Engineer: The target is an AraC-type DNA-binding protein from Actinomycetes: MAARPEAVADGADETALDLLRALLTGGAPPLFAAKDYIDRHLGDHELSPARVAAVVGMSARHLGRLFAAEGDTPGRYVLRRRLARARRELADPATRHRTIADIAHRWGFASHAHFTRVFRAEYGHPPTDLR

The starting binder is a nanobody: QVQLQESGGGLVQPGGSLRLSCAASGTDFSLPDVGWYRQAPGKERELVASIDYLGSTFYAESVEGRFTISRDNVKNTLYLQMNSLKPEDTAMYYCRDRIKGSWGQGTQVTVSS

Predicted structure:
Amino acid sequence: MAARPEAVADGADETALDLLRALLTGGAPPLFAAKDYIDRHLGDHELSPARVAAVVGMSARHLGRLFAAEGDTPGRYVLRRRLARARRELADPATRHRTIADIAHRWGFASHAHFTRVFRAEYGHPPTDLR
Amino acid sequence: QVQLQESGGGLVQPGGSLRLSCAASGTDFSLPDVGWYRQAPGKERELVASIDYLGSTFYAESVEGRFTISRDNVKNTLYLQMNSLKPEDTAMYYCRDRIKGSWGQGTQVTVSS
Repeated sequence: MAARPEAVADGADETALDLLRALLTGGAPPLFAAKDYIDRHLGDHELSPARVAAVVGMSARHLGRLFAAEGDTPGRYVLRRRLARARRELADPATRHRTIADIAHRWGFASHAHFTRVFRAEYGHPPTDLR
Repeated sequence: QVQLQESGGGLVQPGGSLRLSCAASGTDFSLPDVGWYRQAPGKERELVASIDYLGSTFYAESVEGRFTISRDNVKNTLYLQMNSLKPEDTAMYYCRDRIKGSWGQGTQVTVSS
């Protein structure tokens, strides 16, 4: 999804809003706050763009624009982070007793089949290669 | 490998509705970042709508409020509900897996009186 500045009447309005949000979140930039919330809730199967936006005090549209500025989307970020966590757990000898399906579910994936496909798309090999 | 097949196109009068479907087959069960594109004669393909892994949607300004993208992960199918169709919506419509860059074959939508 390409970033596109709409016909924004005044870029200063967006800057002022960003500064206000930083104050409200203890000084953290709004995108950092959104990523922090996501990273702490990766295993939550109810995680959604609407929830992230609400938690950080902005609209889902504005959240999408923040991610778009980095060439990303909220869903792409979540997917990448969930895959990274699952990959780390798959490679860890301390968790070899856990099935791939259990690890996928633990990190918020609804099914083993879905997890396997997106894992292969991201890393170029199936999850079983790490076992 | 993912194979994509669009269907649901056809001839419709202005103001009418169509629902496009894109079936994915092969070893993939879901399309985590997928979109609909269209190409009118003599024009470049343009993104019409997309939906990402978490359900964030995008719509081109020209279709906002009239088109709705959705997907059914059980059927492994992507949909585009097209309401209040205009002659300007006439184009070949394609679905695309935006992670792998795969395209479907296309389905023709023609809006004319």

How does it sit?

Analyst: All structures and binding effects here are computed estimates, not measurements. Numbering is sequential along each chain, with no antibody scheme. The binder's CDR2 loop lays Tyr53 and Leu54 against the target's Gly75 and Val78. CDR1 meets the target's His114, Arg117 and Val118, and CDR3 reaches its Ala121.

Engineer: Does changing the binder's serine 30 to aspartate and serine 56 to methionine damage the interface?

Analyst: No, binding is predicted to benefit, and this mutant becomes the working design. Position 30 trades hydrogen bonds to the target's His114 and Arg117 for a salt bridge with Arg117. Ser56 rested only on the target's Pro49, while the longer, nonpolar methionine also reaches Ala60, Gly64 and Pro74. The binder's Pro32 gains contact with the target's Leu79. Either edit could be responsible.

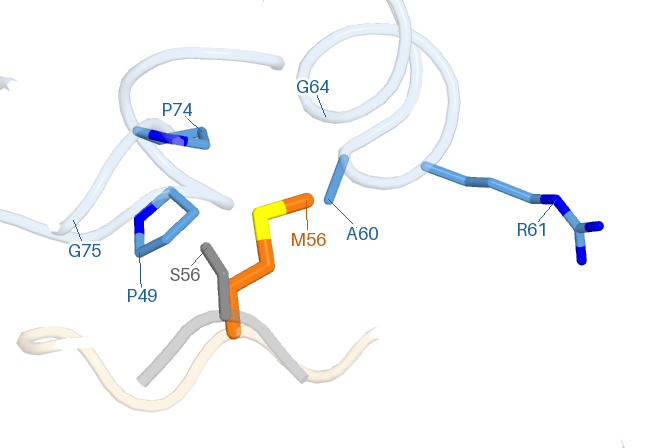
Serine 56 to methionine, with the old side chain gray, the new one orange, and target residues including Pro49, Ala60 and Pro74 blue. Here and below, any dashes link polar atoms that lie close in one sampled model; only those that persist from model to model count as bonds in the text.

Engineer: Suppose we change proline 32 to leucine. Is it a poorer binder?

Analyst: Yes, far poorer in the prediction. Proline sits against the target's Leu79 and Val118, and the mutant cannot be placed reliably. The rigid ring may shape CDR1 to fit there.

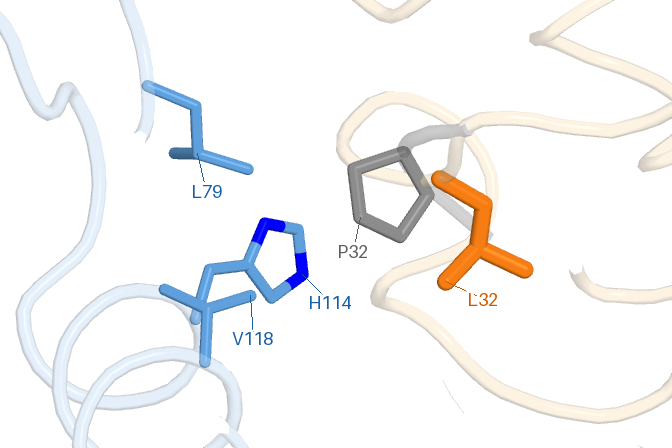
Proline 32 to leucine, beside the target's Leu79, His114 and Val118.

Engineer: What does aspartate 52 to alanine do?

Analyst: It greatly weakens predicted binding, leaving the pose uncertain. Aspartate hydrogen bonds to the target's Thr73 and the backbone of Gly75, a likely anchor that alanine's methyl group cannot provide.

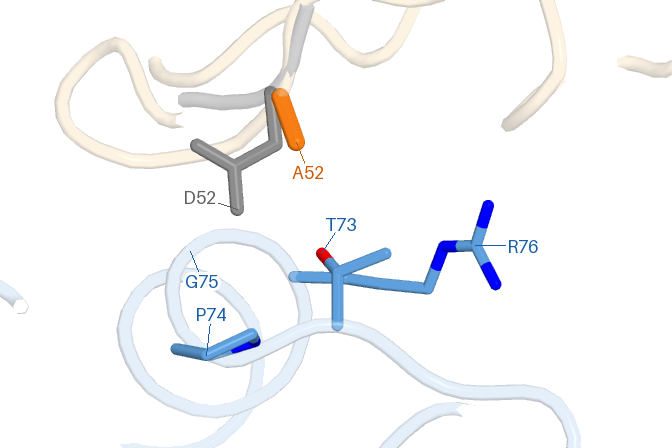
Aspartate 52 to alanine, overlaid on the earlier pose by the target's Thr73 and Gly75.

Engineer: Relative to the working design, would leucine 54 to isoleucine raise or lower binding?

Analyst: Neither, by the prediction, so leucine stays. Isoleucine still covers the target's Pro49, Gly75 and Val78 and adds Ser48 and Pro74, while the binder's Pro32 loses the target's Leu79. These shifts may cancel.

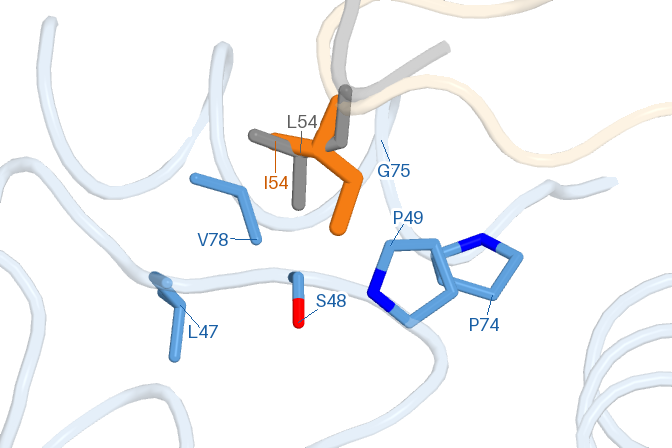
Leucine 54 to isoleucine, among the target's Ser48, Pro49, Pro74 and Val78.

Engineer: So if I change aspartate 28 to asparagine, does binding go down?

Analyst: No, it is expected to hold steady, and the edit is not kept. A salt bridge and backbone hydrogen bond with the target's Arg117 dwindle to a graze, while the binder's Pro32 picks up the target's His114. That bridge seems dispensable here.

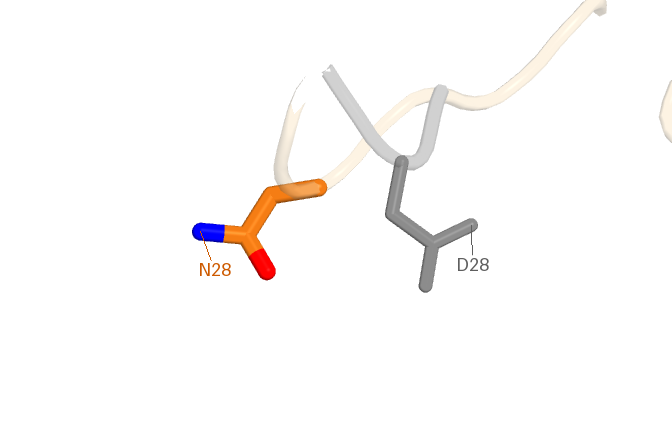
Aspartate 28 to asparagine, with the old binder overlaid on the new pose.

Engineer: Would it bind better or worse after tyrosine 53 to phenylalanine?

Analyst: Much worse, as modelled, with no dependable placement. Tyrosine lies against the target's Gly75, Val78, Leu79 and Arg82, and hydrogen bonds to that arginine. Phenylalanine lacks only the hydroxyl, which suggests the bond matters.

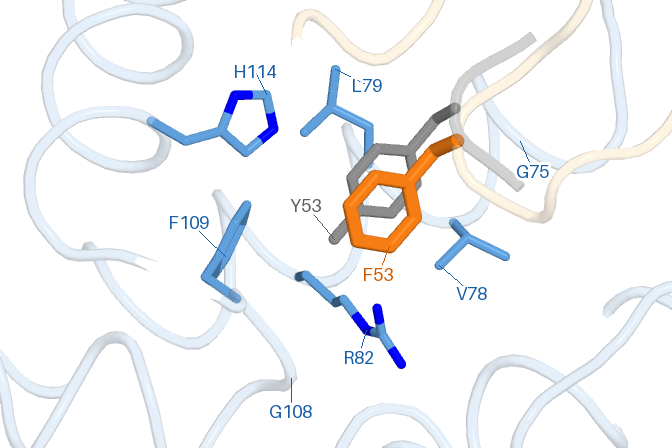
Tyrosine 53 to phenylalanine, near the target's Val78, Leu79 and Arg82.

Engineer: Can you tell me whether tyrosine 53 to histidine damages the interface?

Analyst: Yes, predicted binding suffers, and the pose is unresolved. Histidine can hydrogen bond, but is probably too short to reach the target's Arg82 while covering Val78 and Leu79.

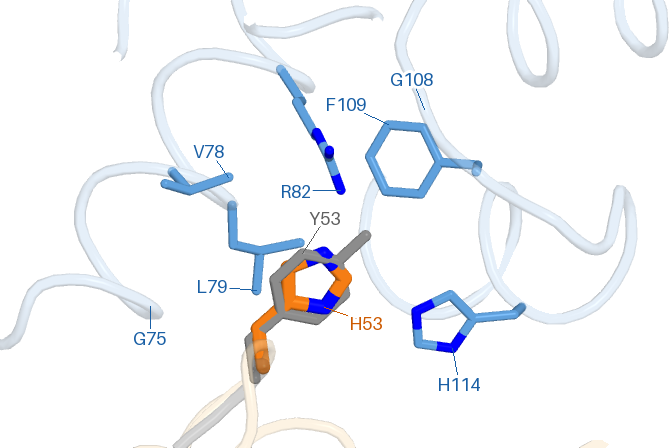
Tyrosine 53 to histidine, near the target's Val78, Leu79 and Arg82.

Engineer: Suppose the edit is arginine 98 to isoleucine. Does that make a poorer binder?

Analyst: No, a better one is predicted, and the working design takes it. Arginine holds a positive charge near the target's Arg76. Isoleucine only brushes that residue, so the gain probably comes from relieving repulsion.

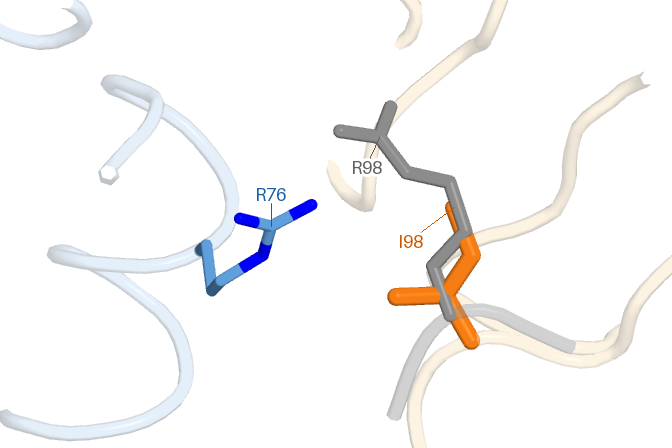
Arginine 98 to isoleucine, beside the target's Arg76.

Engineer: What do aspartate 28 to leucine and aspartate 52 to glutamate do together?

Analyst: They sharply weaken computed binding. Leu28 loses the salt bridge to the target's Arg117 and finds no lasting partner. Glu52 keeps the hydrogen bonds to the target's Thr73 and Gly75, but the binder's Ile99 and Lys100 leave the target's Ala121. The longer glutamate may shift the binder, though this mutant cannot separate the edits.

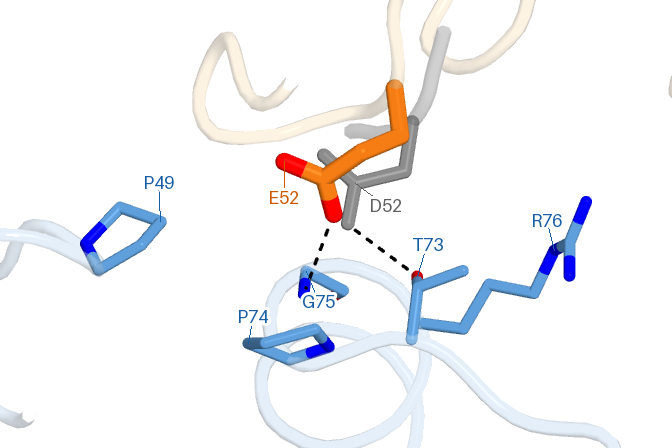
Aspartate 52 to glutamate, by the target's Thr73, Gly75 and Arg76.

Engineer: With Ile98 in the working design, would leucine 54 to isoleucine raise or lower binding?

Analyst: Lower it greatly, the prediction says. Leucine rests on the target's Pro49, Gly75 and Val78, and the mutant has no trustworthy pose. The contacts don't explain why this edit was tolerated before.

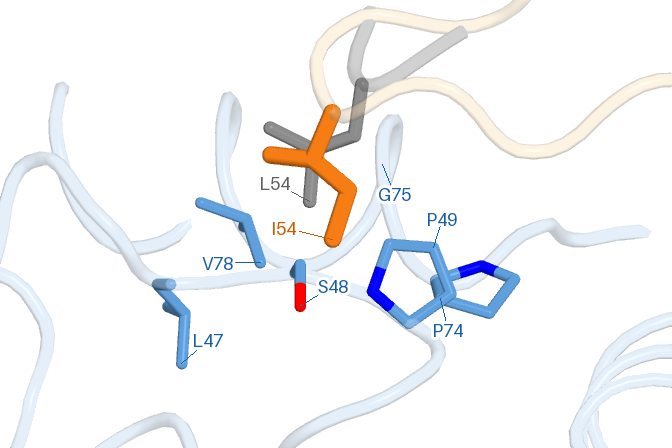
Leucine 54 to isoleucine, against the target's Pro49, Gly75 and Val78.

Engineer: If I change proline 32 to arginine, does binding go down?

Analyst: Yes, predicted binding drops steeply, and no clear pose replaces proline's fit against the target's Leu79 and Val118. As with leucine, a larger, more flexible residue seems unsuitable.

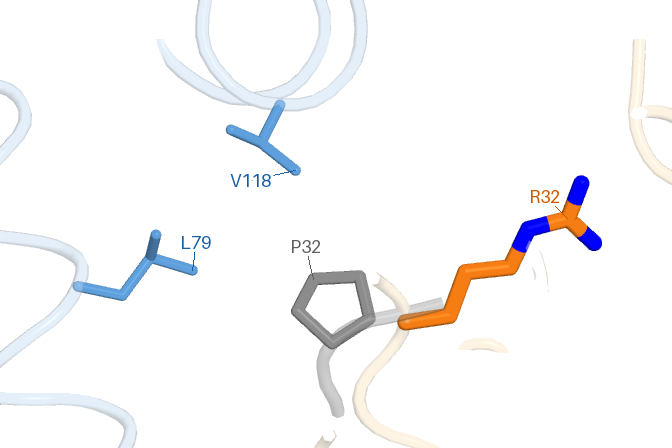
Proline 32 to arginine, overlaid on the earlier pose by the target's Leu79 and Val118.

Engineer: Is binding better or worse after lysine 100 to arginine?

Analyst: Better, as computed, so the edit is kept. Both residues lean on the target's Ala121, and the contacts don't reveal why arginine does better.

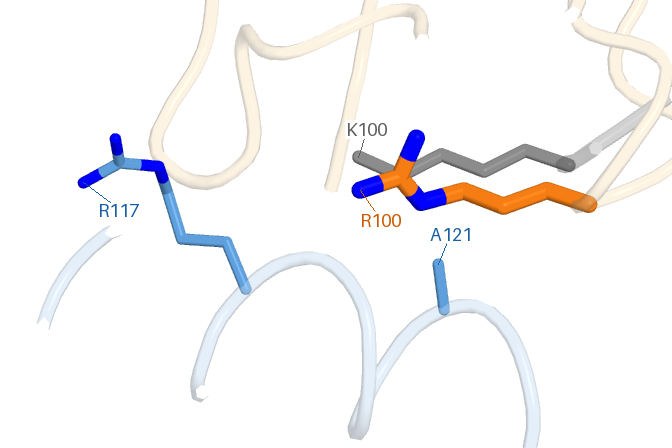
Lysine 100 to arginine, near the target's Arg117 and Ala121.

Engineer: Do aspartate 52 to leucine and tyrosine 53 to isoleucine harm the interface?

Analyst: Yes, binding is expected to suffer badly, and the binder's position becomes uncertain. Neither new side chain can make the old hydrogen bonds to the target's Thr73, Gly75 and Arg82. Either loss might suffice.

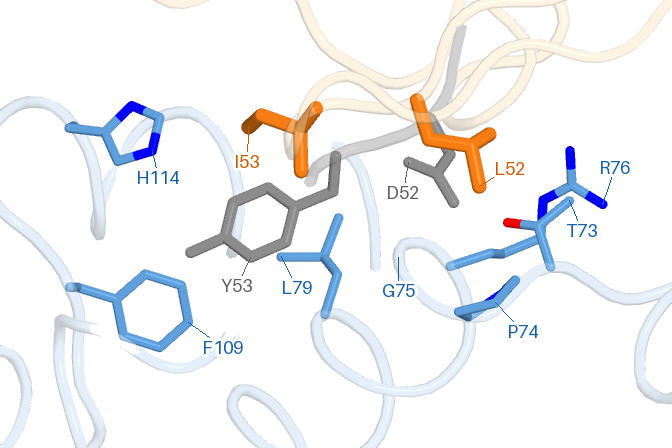
Aspartate 52 to leucine and tyrosine 53 to isoleucine, overlaid on the earlier pose by the target's Thr73, Gly75 and Leu79.

Engineer: Suppose we pair aspartate 52 to glutamine with isoleucine 99 to glycine. Is that mutant poorer?

Analyst: Yes, it is modelled as far poorer, without a settled pose. Glutamine changes the length and charge of the group bonding to the target's Thr73 and Gly75, and glycine removes the side chain touching its Ala121. Both could contribute.

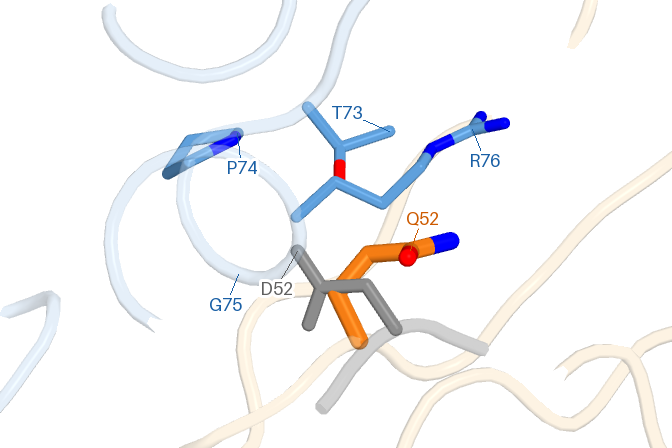
Aspartate 52 to glutamine, by the target's Thr73 and Gly75.

Engineer: What do aspartate 28 to asparagine and aspartate 30 to asparagine do?

Analyst: They weaken predicted binding. In the working design, Asp28 now pairs with the target's Arg120, and Asp30 bonds to its His114 and Arg117. Both asparagines merely skim that helix. Since neutralizing position 28 alone was tolerated earlier, this basic patch may need at least one acid.

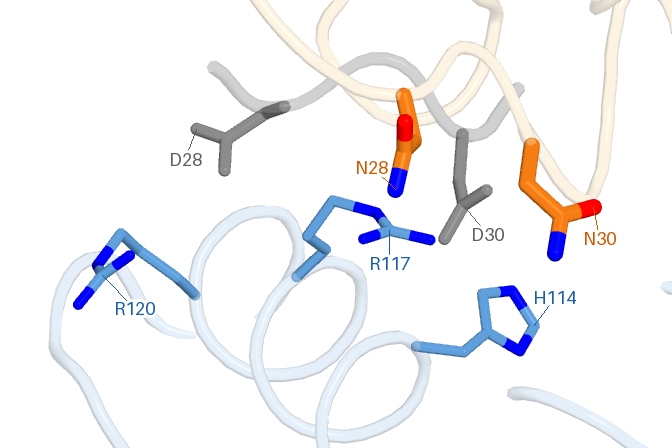
Aspartates 28 and 30 to asparagine, near the target's His114, Arg117 and Arg120.

Engineer: Would phenylalanine 29 to glutamine plus methionine 56 to glutamine raise or lower binding?

Analyst: Lower it considerably, by the prediction, which offers no reliable pose. Met56 covers the target's Pro49, Ala60, Gly64 and Pro74, a surface that may not suit a polar amide. Phe29 hardly meets the target's Arg117 but might support its own loop, so the cause stays open.

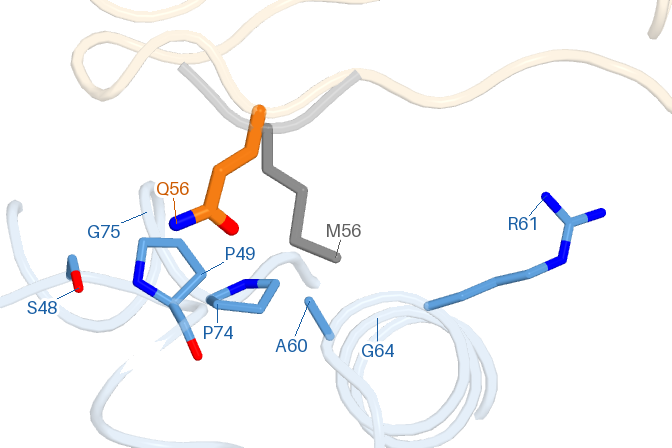
Methionine 56 to glutamine, overlaid on the earlier pose by the target's Pro49, Ala60 and Pro74.

Engineer: So if I change isoleucine 99 to leucine, does binding go down?

Analyst: No, it is predicted to rise, and the edit stays. Leucine keeps the contact with the target's Ala121 and adds Val118, perhaps because branching farther from the backbone fits this nonpolar surface better.

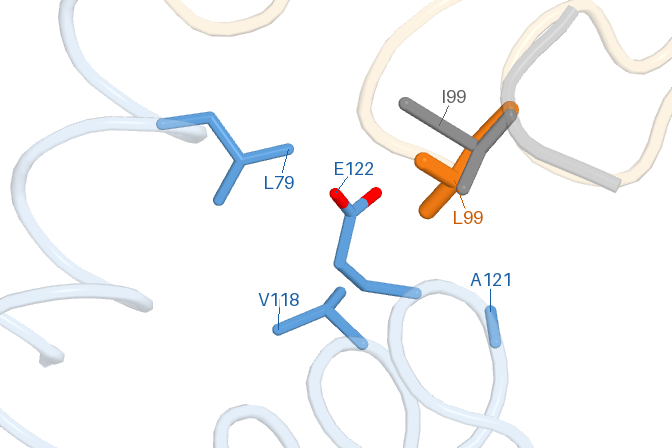
Isoleucine 99 to leucine, beside the target's Val118 and Ala121.

Engineer: Which design comes out best?

Analyst: The one carrying Asp30, Met56, Ile98, Leu99 and Arg100, which has a confidently modelled interface and is predicted to bind far better than the start: QVQLQESGGGLVQPGGSLRLSCAASGTDFDLPDVGWYRQAPGKERELVASIDYLGMTFYAESVEGRFTISRDNVKNTLYLQMNSLKPEDTAMYYCRDILRGSWGQGTQVTVSS

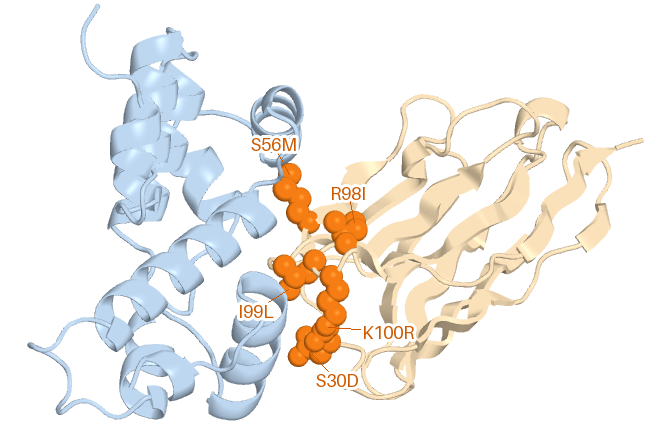
The final complex, with the target pale blue, the binder pale orange and the changed side chains as orange spheres.

Engineer: What does this target want from a binder?

Analyst: The predictions favor a CDR2 with a short acid at 52 for the target's Thr73 and Gly75, and tyrosine at 53 for its Arg82. Around these they favor nonpolar packing: the binder's Leu54 and Met56 around the target's Pro49, Pro32 on its Leu79 and Val118, and Leu99 on its Val118 and Ala121, with Arg100 alongside.

They also favor acids facing the target's arginines. In the final model, the binder's Asp28, Asp33 and Glu64 pair with the target's Arg117, Arg76 and Arg61 respectively. They argue against a positive charge at binder position 98, neutralizing both 28 and 30, or replacing Pro32, Asp52 or Tyr53. Even isoleucine at 54 is a risk, tolerated in one design and costly in another.